Q: What surface does this 70-residue minibinder cover on its target, a DUF1572 domain-containing protein from Niabella?

Target, possibly one domain of the protein: MVNLASALAQQFKEVHFTKDWVSTTSLKTQLENTNWQQATARLGAHNTIAALAFHINYYIAGIIKVLEGGELDIHDQNSFDAPAIRSAEDWEALKSRLWTDAKRFVALVAQMPADRMHLPFANKNYGSNYRNINAMIQHIYYHLGQIVLLNKLLQQPV

Starting binder: SEFEEIAKDNSGMTDEEYRSFQREVLRVAESAPENPDAKEELRKIRKKYKVDNDPYWAADFDELEELLDQ

Here is the predicted structure of the unmutated complex.
């Protein structure tokens, strides 16, 4: 029998850290191949790669807080309210936070009792823990696609 | 809120359909800018997975198509 918590933890781990048959890349592959100048480069009015990395980390950290028994404090208007990235050190710090939180999230989900997966996330207005974790993973996969495309566009000759 | 609406998931996709969807979107993104058909391929994905039944997924795909115009 497939353990639902294990399956979600594996999907989350794949989008962040590994590539396999299903995914040819990961956030770690993309972001570790992106220097801070490229991560902060703007293409038209679109969010930068660094803004997207902050955005991903914002939701992961907010969900971790709820899973650890805290209150839901995710506000979409703050999800791009990133500190400026002005150096390689700033970029490495943001990536380090993302990897730390992603690893914490994997551990929390992998240890979650199956009964808890079907319980409400924060309150009943948000659906189950399963629904919210799955939705976040799908959201992150979309942003992985955005980041892949941005990296390619920023590297192409003018 | 956008998070709240994403969590509701109005697309109707099964977990298996989400895996195919993830793979297809990512492969199109990886094929650009060298792929002149990338936007049309995204539009086929929108139809196949009924992306436009969910206004938040539809907005995400609109943004991705705009990025391909850069």
């Amino acid at each position: 029998m497939v353990n639902l918590a294990s399956a979600l933890a594996q999907q989350f781990k794949e989008v962040h850290f590994t590539k396999d048959w299903v995914s040819t890349t990961s956030l770690k592959t993309q972001l570790e191949n992106t220097n801070w100048q490229q991560a902060t480069a703007r293409l038209g009015a679109h969010n930068t790669i660094a803004a997207l990395a902050f955005h991903i980390n914002y939701y992961i950290a907010g969900i971790i807080k709820v899973l650890e028994g805290g209150e839901l404090d995710i506000h979409d208007q703050n999800s791009f309210d990133a500190p400026a990235i002005r150096s390689a050190e700033d970029w490495e710090a943001l990536k380090s936070r993302l990897w730390t939180d992603a690893k914490r999230f994997v551990a929390l989900v992998a240890q979650m009792p199956a009964d808890r997966m079907h319980l409400p996330f924060a309150n009943k207005n948000y659906g189950s823990n399963y629904r919210n974790i799955n939705a976040m993973i799908q959201h992150i996969y979309y942003h992985l696609g955005q980041i892949v495309l941005l990296n390619k566009l920023l590297q192409q000759p003018v | 809120s956008e998070f709240e609406e994403i969590a509701k998931d109005n697309s109707g996709m099964t977990d298996e359909e989400y895996r195919s969807f993830q793979r297809e979107v990512l492969r199109v993104a990886e094929s650009a800018p060298e792929n002149p058909d990338a936007k049309e391929e995204l539009r086929k994905i929108r139809k196949k997975y009924k992306v436009d039944n969910d206004p938040y997924w539809a907005a995400d795909f609109d943004e991705l198509e705009e990025l391909l115009d850069q």

A: A mostly helical face with neighboring loops. The binder's first helix lies near target Y59, D76 and F121. Its second and fourth helices flank the target helix running through Q138, Y142 and L149. All structures and outcomes here are computed, so they are predictions of binding rather than measurements.

Q: Each mutant builds on the best design so far and is compared with it. What do binder mutations R19→N and Q22→E do?

A: The pair is computed to be unfavorable. Both new residues hydrogen-bond to target Q11, and E22 keeps the bond to target Q138 but no longer nestles against it. The extra hydrogen bonds apparently do not make up for looser packing.

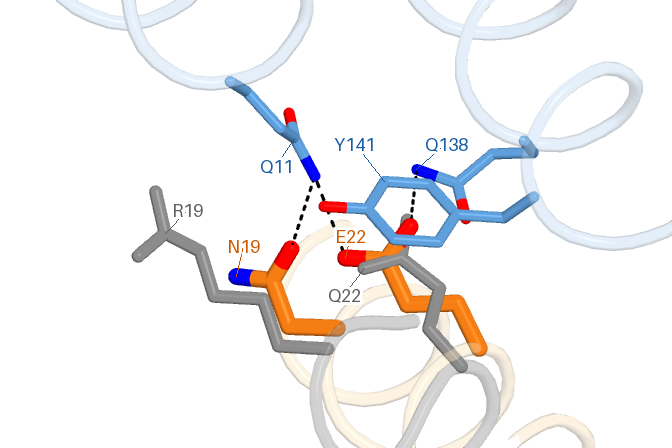
Binder R19→N and Q22→E near target Q11, Q138 and Y141, with old side chains gray, new ones orange and target residues blue. The close-ups each come from a single predicted structure, whose polar contacts are dashed; the text follows the consensus of the predictions, so the two can differ.

Q: And E66→P with L67→I?

A: This mutant is predicted to be very damaging, and the model cannot place it reliably. Binder L67 originally sits among target H46, L149, L150 and L153. Proline may disrupt the fourth helix, or isoleucine may fit poorly.

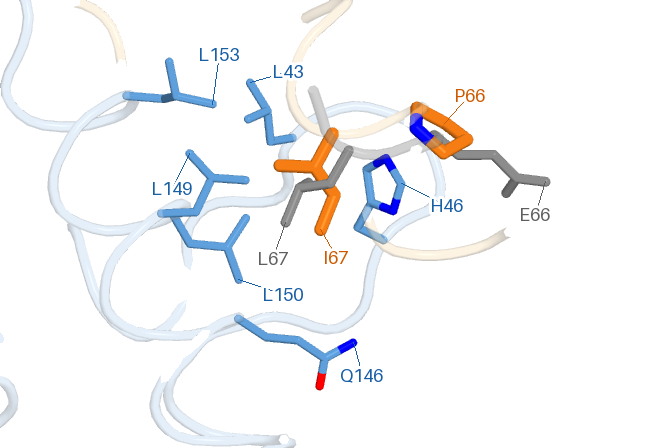
Binder E66→P and L67→I near target H46, L149, L150 and L153.

Q: What about Q22→N and L68→F?

A: Together they are predicted to be harmful. Binder F68 touches target L149 as leucine does. The shorter N22 still hydrogen-bonds to target Q138 but loses the close fit against it, a possible cause.

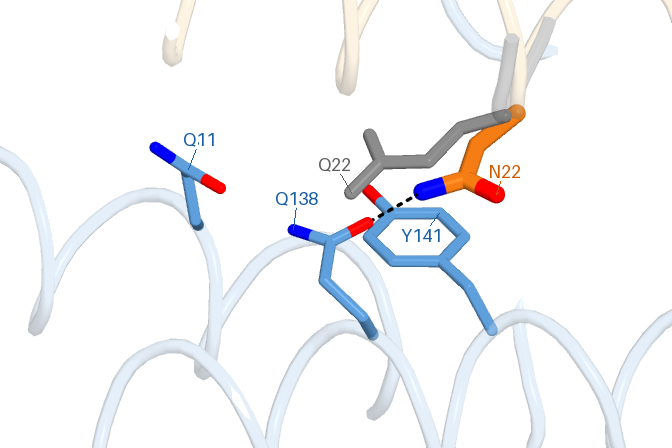
Binder Q22→N near target Q11, Q138 and Y141.

Q: How do E2→D, Y18→F and L67→V fare?

A: They are computed to be unfavorable. Binder D2 gains a hydrogen bond to target H75, and F18 stays against target Q138. However, the smaller V67 falls short of target L153, and binder Q22 loses its hydrogen bond. No single mutation can be blamed.

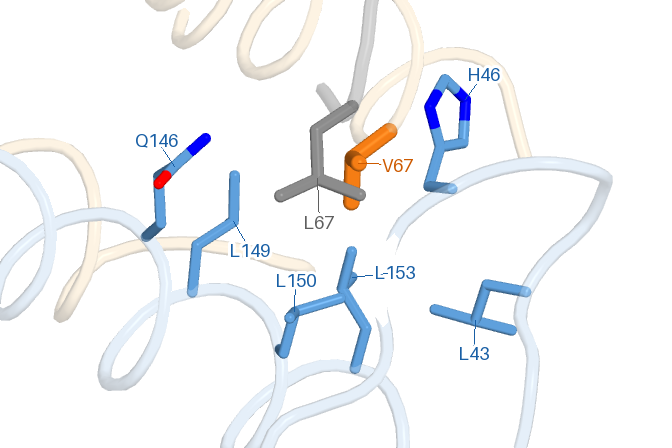
Binder L67→V near target H46, L149, L150 and L153.

Q: Suppose the binder takes A29→Q, E30→W and L64→I?

A: The combination is predicted to be highly harmful, leaving no trustworthy arrangement. Originally, binder A29 faces target G145 and V148, E30 hydrogen-bonds to target T24, and L64 meets target Y142 and Q146. Changed shape or polarity could upset any of these sites.

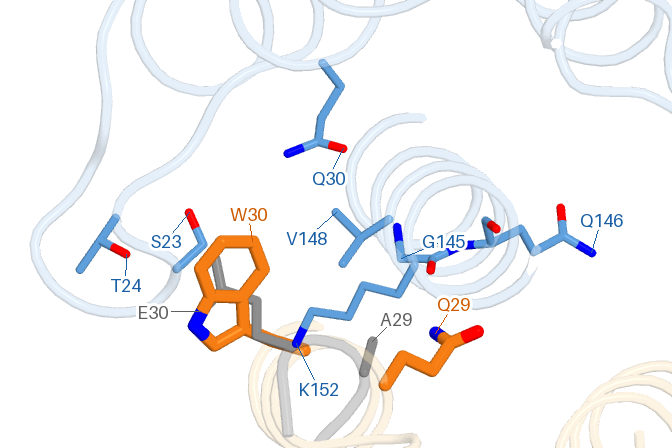
Binder A29→Q and E30→W near target T24, G145, V148 and K152.

Q: What happens with D15→E and Q22→E?

A: That is predicted to be damaging. Despite keeping its charge, the longer binder E15 loses the hydrogen bond to target Y130. Binder E22 retains target Y141 but lets go of Q138, so two polar attachments disappear.

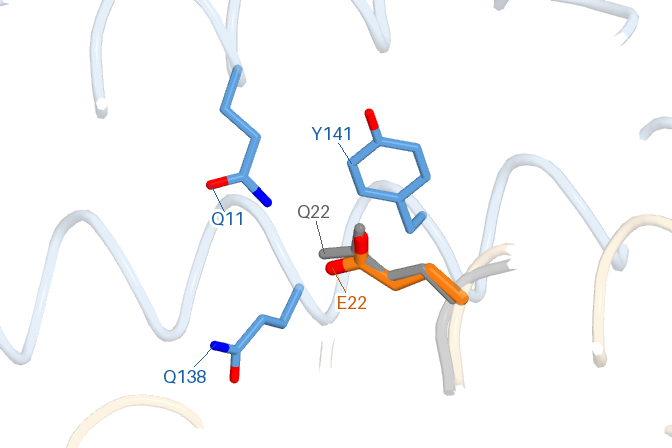
Binder Q22→E near target Q11, Q138 and Y141.

Q: And F3→K, D60→G and E63→S?

A: These are computed to be unfavorable. Binder F3 fills a hydrophobic pocket of target Y59, I63, I74 and F121, whereas charged K3 finds no lasting partner. Binder G60 keeps only a backbone hydrogen bond to target Y142, and S63 loses the bond to target Q146. Emptying the pocket plausibly contributes.

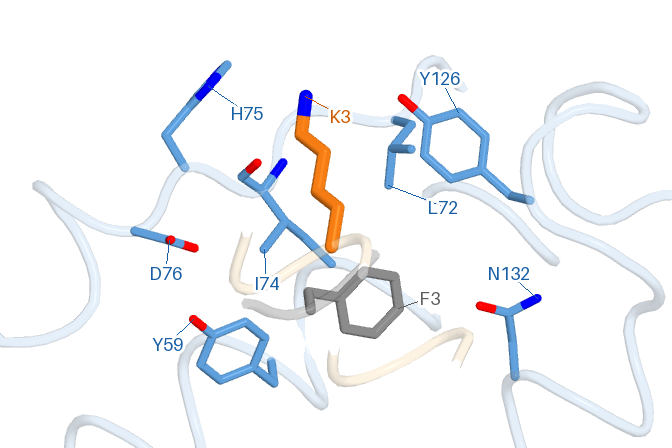
Binder F3→K near target Y59, I74 and D76.

Q: What follows from E4→A and L64→V?

A: They are predicted to be harmful. Binder A4 gives up contact with target Y126, while V64 keeps target Y142 but loses Q146. Both side chains may simply be too short.

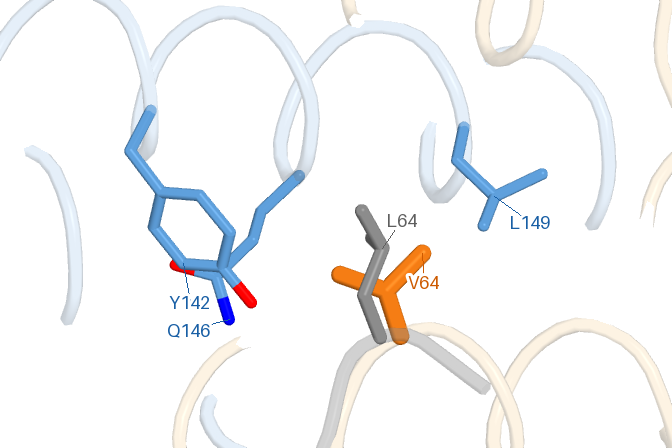
Binder L64→V near target Y142, Q146 and L149.

Q: How about Y18→M with Q22→H?

A: This pair is computed to be favorable and becomes the best design so far. Binder M18 stays against target Q138. Like glutamine, H22 hydrogen-bonds to Q138 while resting against it and target Y141. Binder R19 and R23 also engage the target loop at W21 and V22. Flexible methionine and a flat, polar ring may seat the second helix better, though their effects cannot be separated.

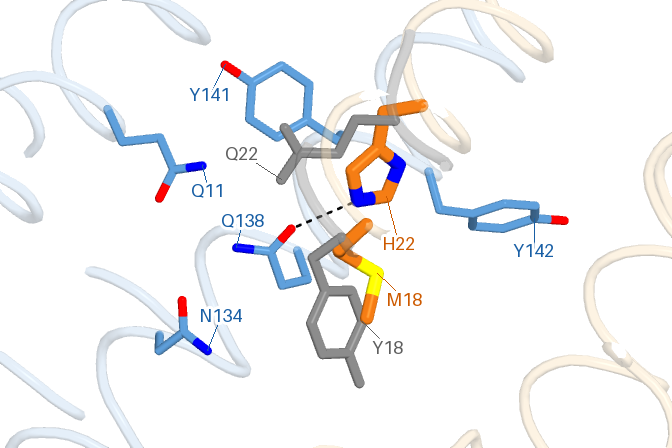
Binder Y18→M and Q22→H near target Q138, Y141 and Y142.

Q: What do R23→Y and Q70→A do to that design?

A: They are predicted to be damaging. Binder Y23 touches target V22 but loses arginine's hydrogen bond to the target W21 backbone, and A70 drops away from target L43 and H46. Long polar side chains seem useful for reaching these loops.

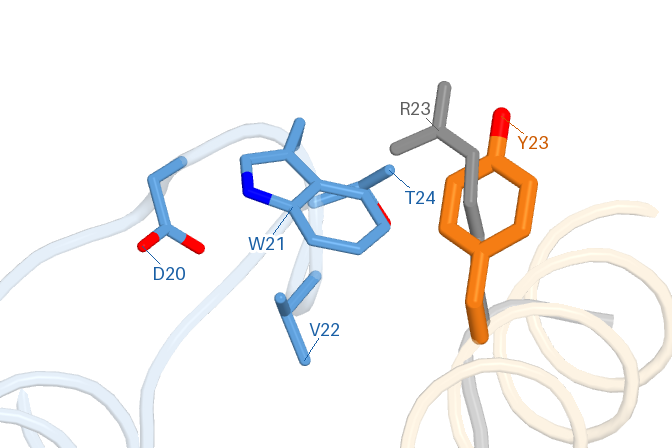
Binder R23→Y near target W21 and V22.

Q: And M18→Q with L67→N?

A: The result is computed to be strongly unfavorable, with no dependable placement. Both mutations put polar amides at nonpolar binder contacts, one against target Q138 and the other against target H46, L149 and L150. Burying an amide beside leucines is probably costly.

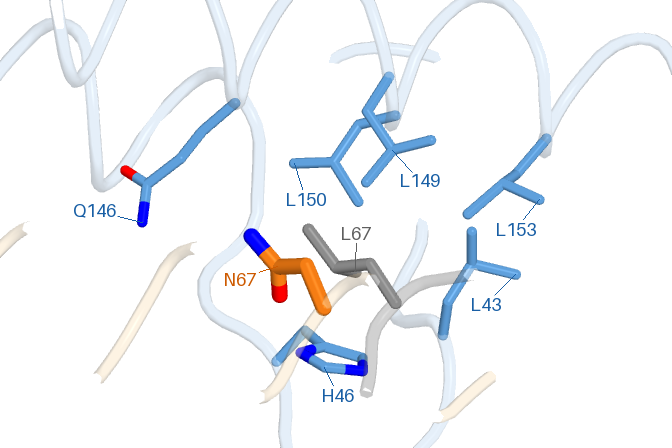
Binder L67→N near target H46, L149 and L150.

Q: What about E2→K, A29→L and L68→F?

A: The trio is predicted to be advantageous and is carried forward. Binder K2 keeps the backbone hydrogen bond to target D76 while removing a nearby like charge. Binder L29 trades target V148 for G145 and L149, plausibly using the room that glycine leaves. Binder F68 remains on target L149. Since L68→F also appears in an unfavorable mutant, its own contribution is unclear.

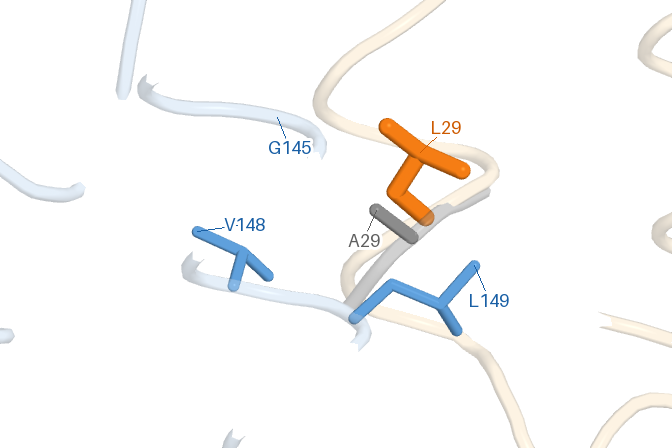
Binder A29→L near target G145, V148 and L149.

Q: How do D9→Y, E30→W and W57→Y turn out?

A: They are predicted to be severely damaging, although binder Y9 newly reaches target A135, Q138, H139 and Y142. Binder W30 gains target T25 but loses the hydrogen bond to T24. Binder Y57 only grazes target Q138, where tryptophan covers both Q138 and Y142. The new contacts seem unable to replace the old.

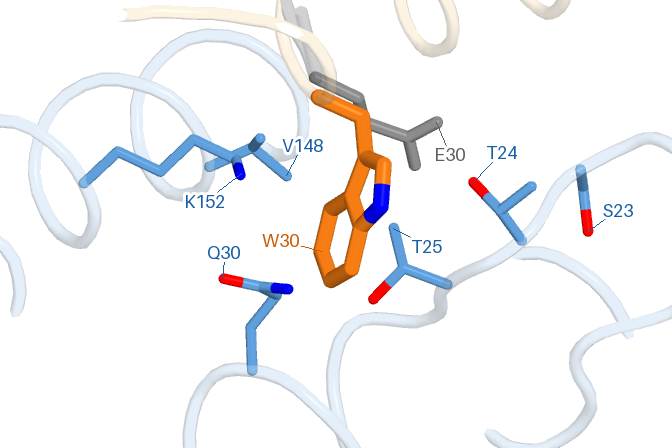
Binder E30→W near target T24, T25 and K152.

Q: And L26→A, D60→V and F68→W?

A: This set is computed to be very unfavorable, and its position on the target is uncertain. Alanine removes most of the binder side chain lying against target S23 and L144. Valine may strain the helix beside target Y142, and tryptophan may crowd target L149.

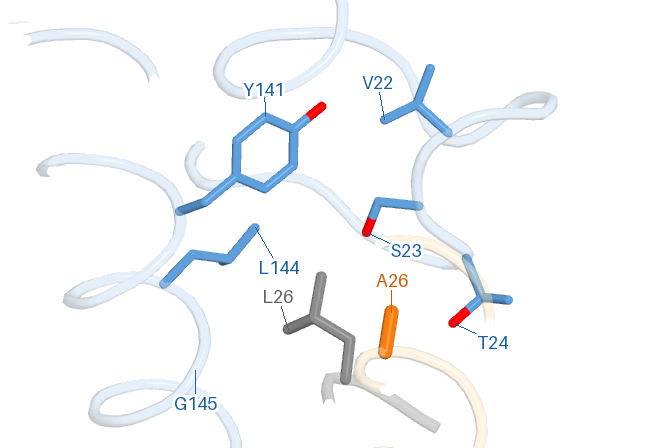
Binder L26→A near target S23 and L144.

Q: What comes of D60→T, L67→T and Q70→W?

A: They are predicted to be very harmful. Binder W70 spreads across target L43, G44 and H46 and hydrogen-bonds to H46. But binder T60 loses the backbone bond to target Y142, and T67 retains only target L149. A better grip on the loop apparently cannot offset those losses.

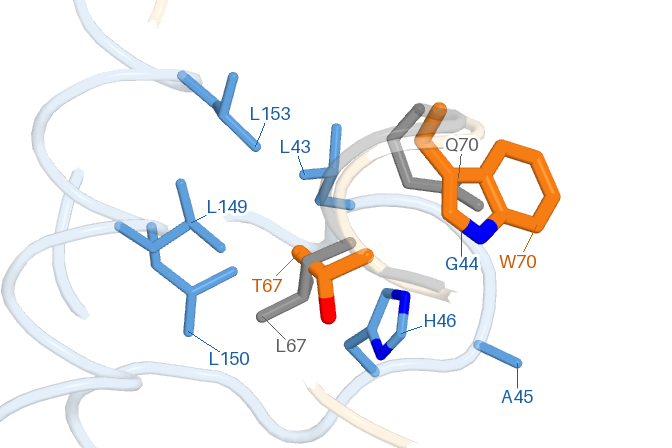
Binder L67→T and Q70→W near target L43, H46, L149 and L150.

Q: What about S1→R, D60→E and F68→Y?

A: These are computed to be unfavorable. Binder R1 hardly meets target D76, much like serine, Y68 stays on target L149, and E60 adds a hydrogen bond to target Y142. Binder F61 loses contact with Y142, but the contacts offer no clear explanation.

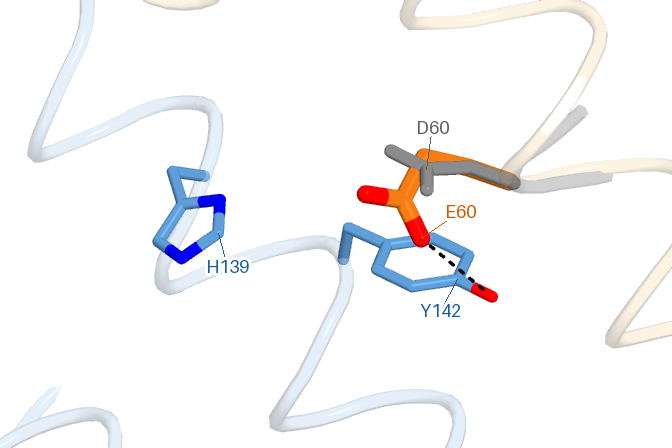
Binder D60→E near target H139 and Y142.

Q: And M18→Q, L26→R and L67→F?

A: The mutant is predicted to be highly damaging, with no credible docking. Binder position 18 turns polar beside target Q138, R26 brings a charge toward target L144, and F67 may be too bulky beside target L149 and L150. Any of these could be responsible.

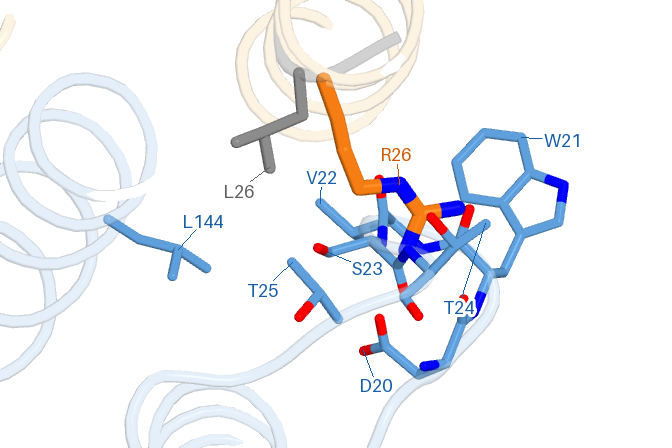
Binder L26→R near target S23 and L144, with the mutant overlaid on the earlier design's pose.

Q: What do F3→Y and A7→V do?

A: They are predicted to be helpful, and both are kept. Binder Y3 stays in the pocket, extends its contacts to target I74, Y126 and M136, and hydrogen-bonds to target N132 and, through backbone, D76. Binder V7 keeps alanine's backbone bond to target R131 while fitting against R131 and N132. The pair probably seats the first helix more snugly.

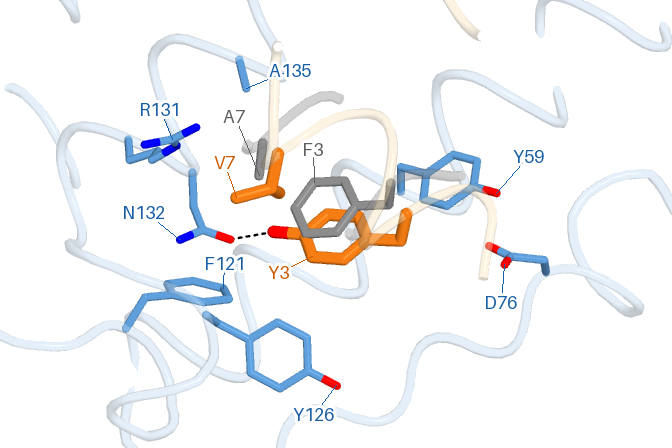
Binder F3→Y and A7→V near target Y59, D76, F121, R131 and N132.

Q: Which design is best overall?

A: That one, carrying E2→K, F3→Y, A7→V, Y18→M, Q22→H, A29→L and L68→F. Its predicted binding is far better than the starting binder's, and its interface is modelled with confidence.

Final binder: SKYEEIVKDNSGMTDEEMRSFHREVLRVLESAPENPDAKEELRKIRKKYKVDNDPYWAADFDELEELFDQ

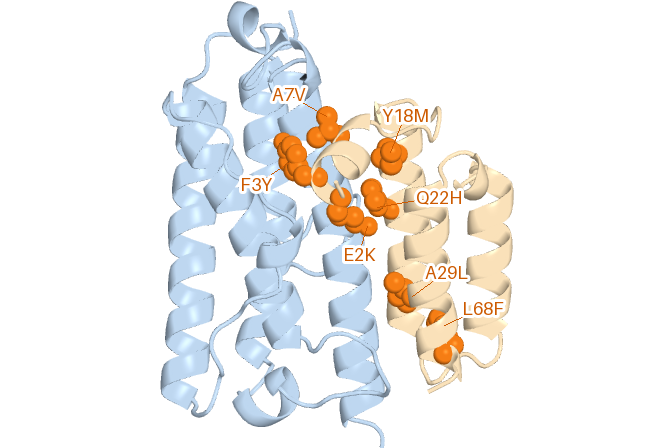
The whole final complex, with the target pale blue, the binder pale orange and side chains that differ from the start as orange spheres.

Q: So what does this target want from a binder?

A: Every mutant combines mutations, so individual preferences are inferences. In the binder's first helix, the predictions favor an aromatic ring at 3 for the pocket around target Y59 and F121, valine at 7, and lysine at 2 near acidic target D76.

In the second helix, they favor methionine at 18 and histidine at 22 against target Q138, with leucines at 26 and 29 facing target L144 and G145. Binder D15, R23 and E30 supply hydrogen bonds to target Y130, W21 and T24.

In the fourth helix, they favor binder W57, D60 and L64 around target Y142, E63 bonding to target Q146, and L67 and F68 against target L149.

The predictions argue against shrinking these hydrophobic side chains or making them strongly polar, replacing binder L67, putting tryptophan at 30, and trading close packing for an extra hydrogen bond.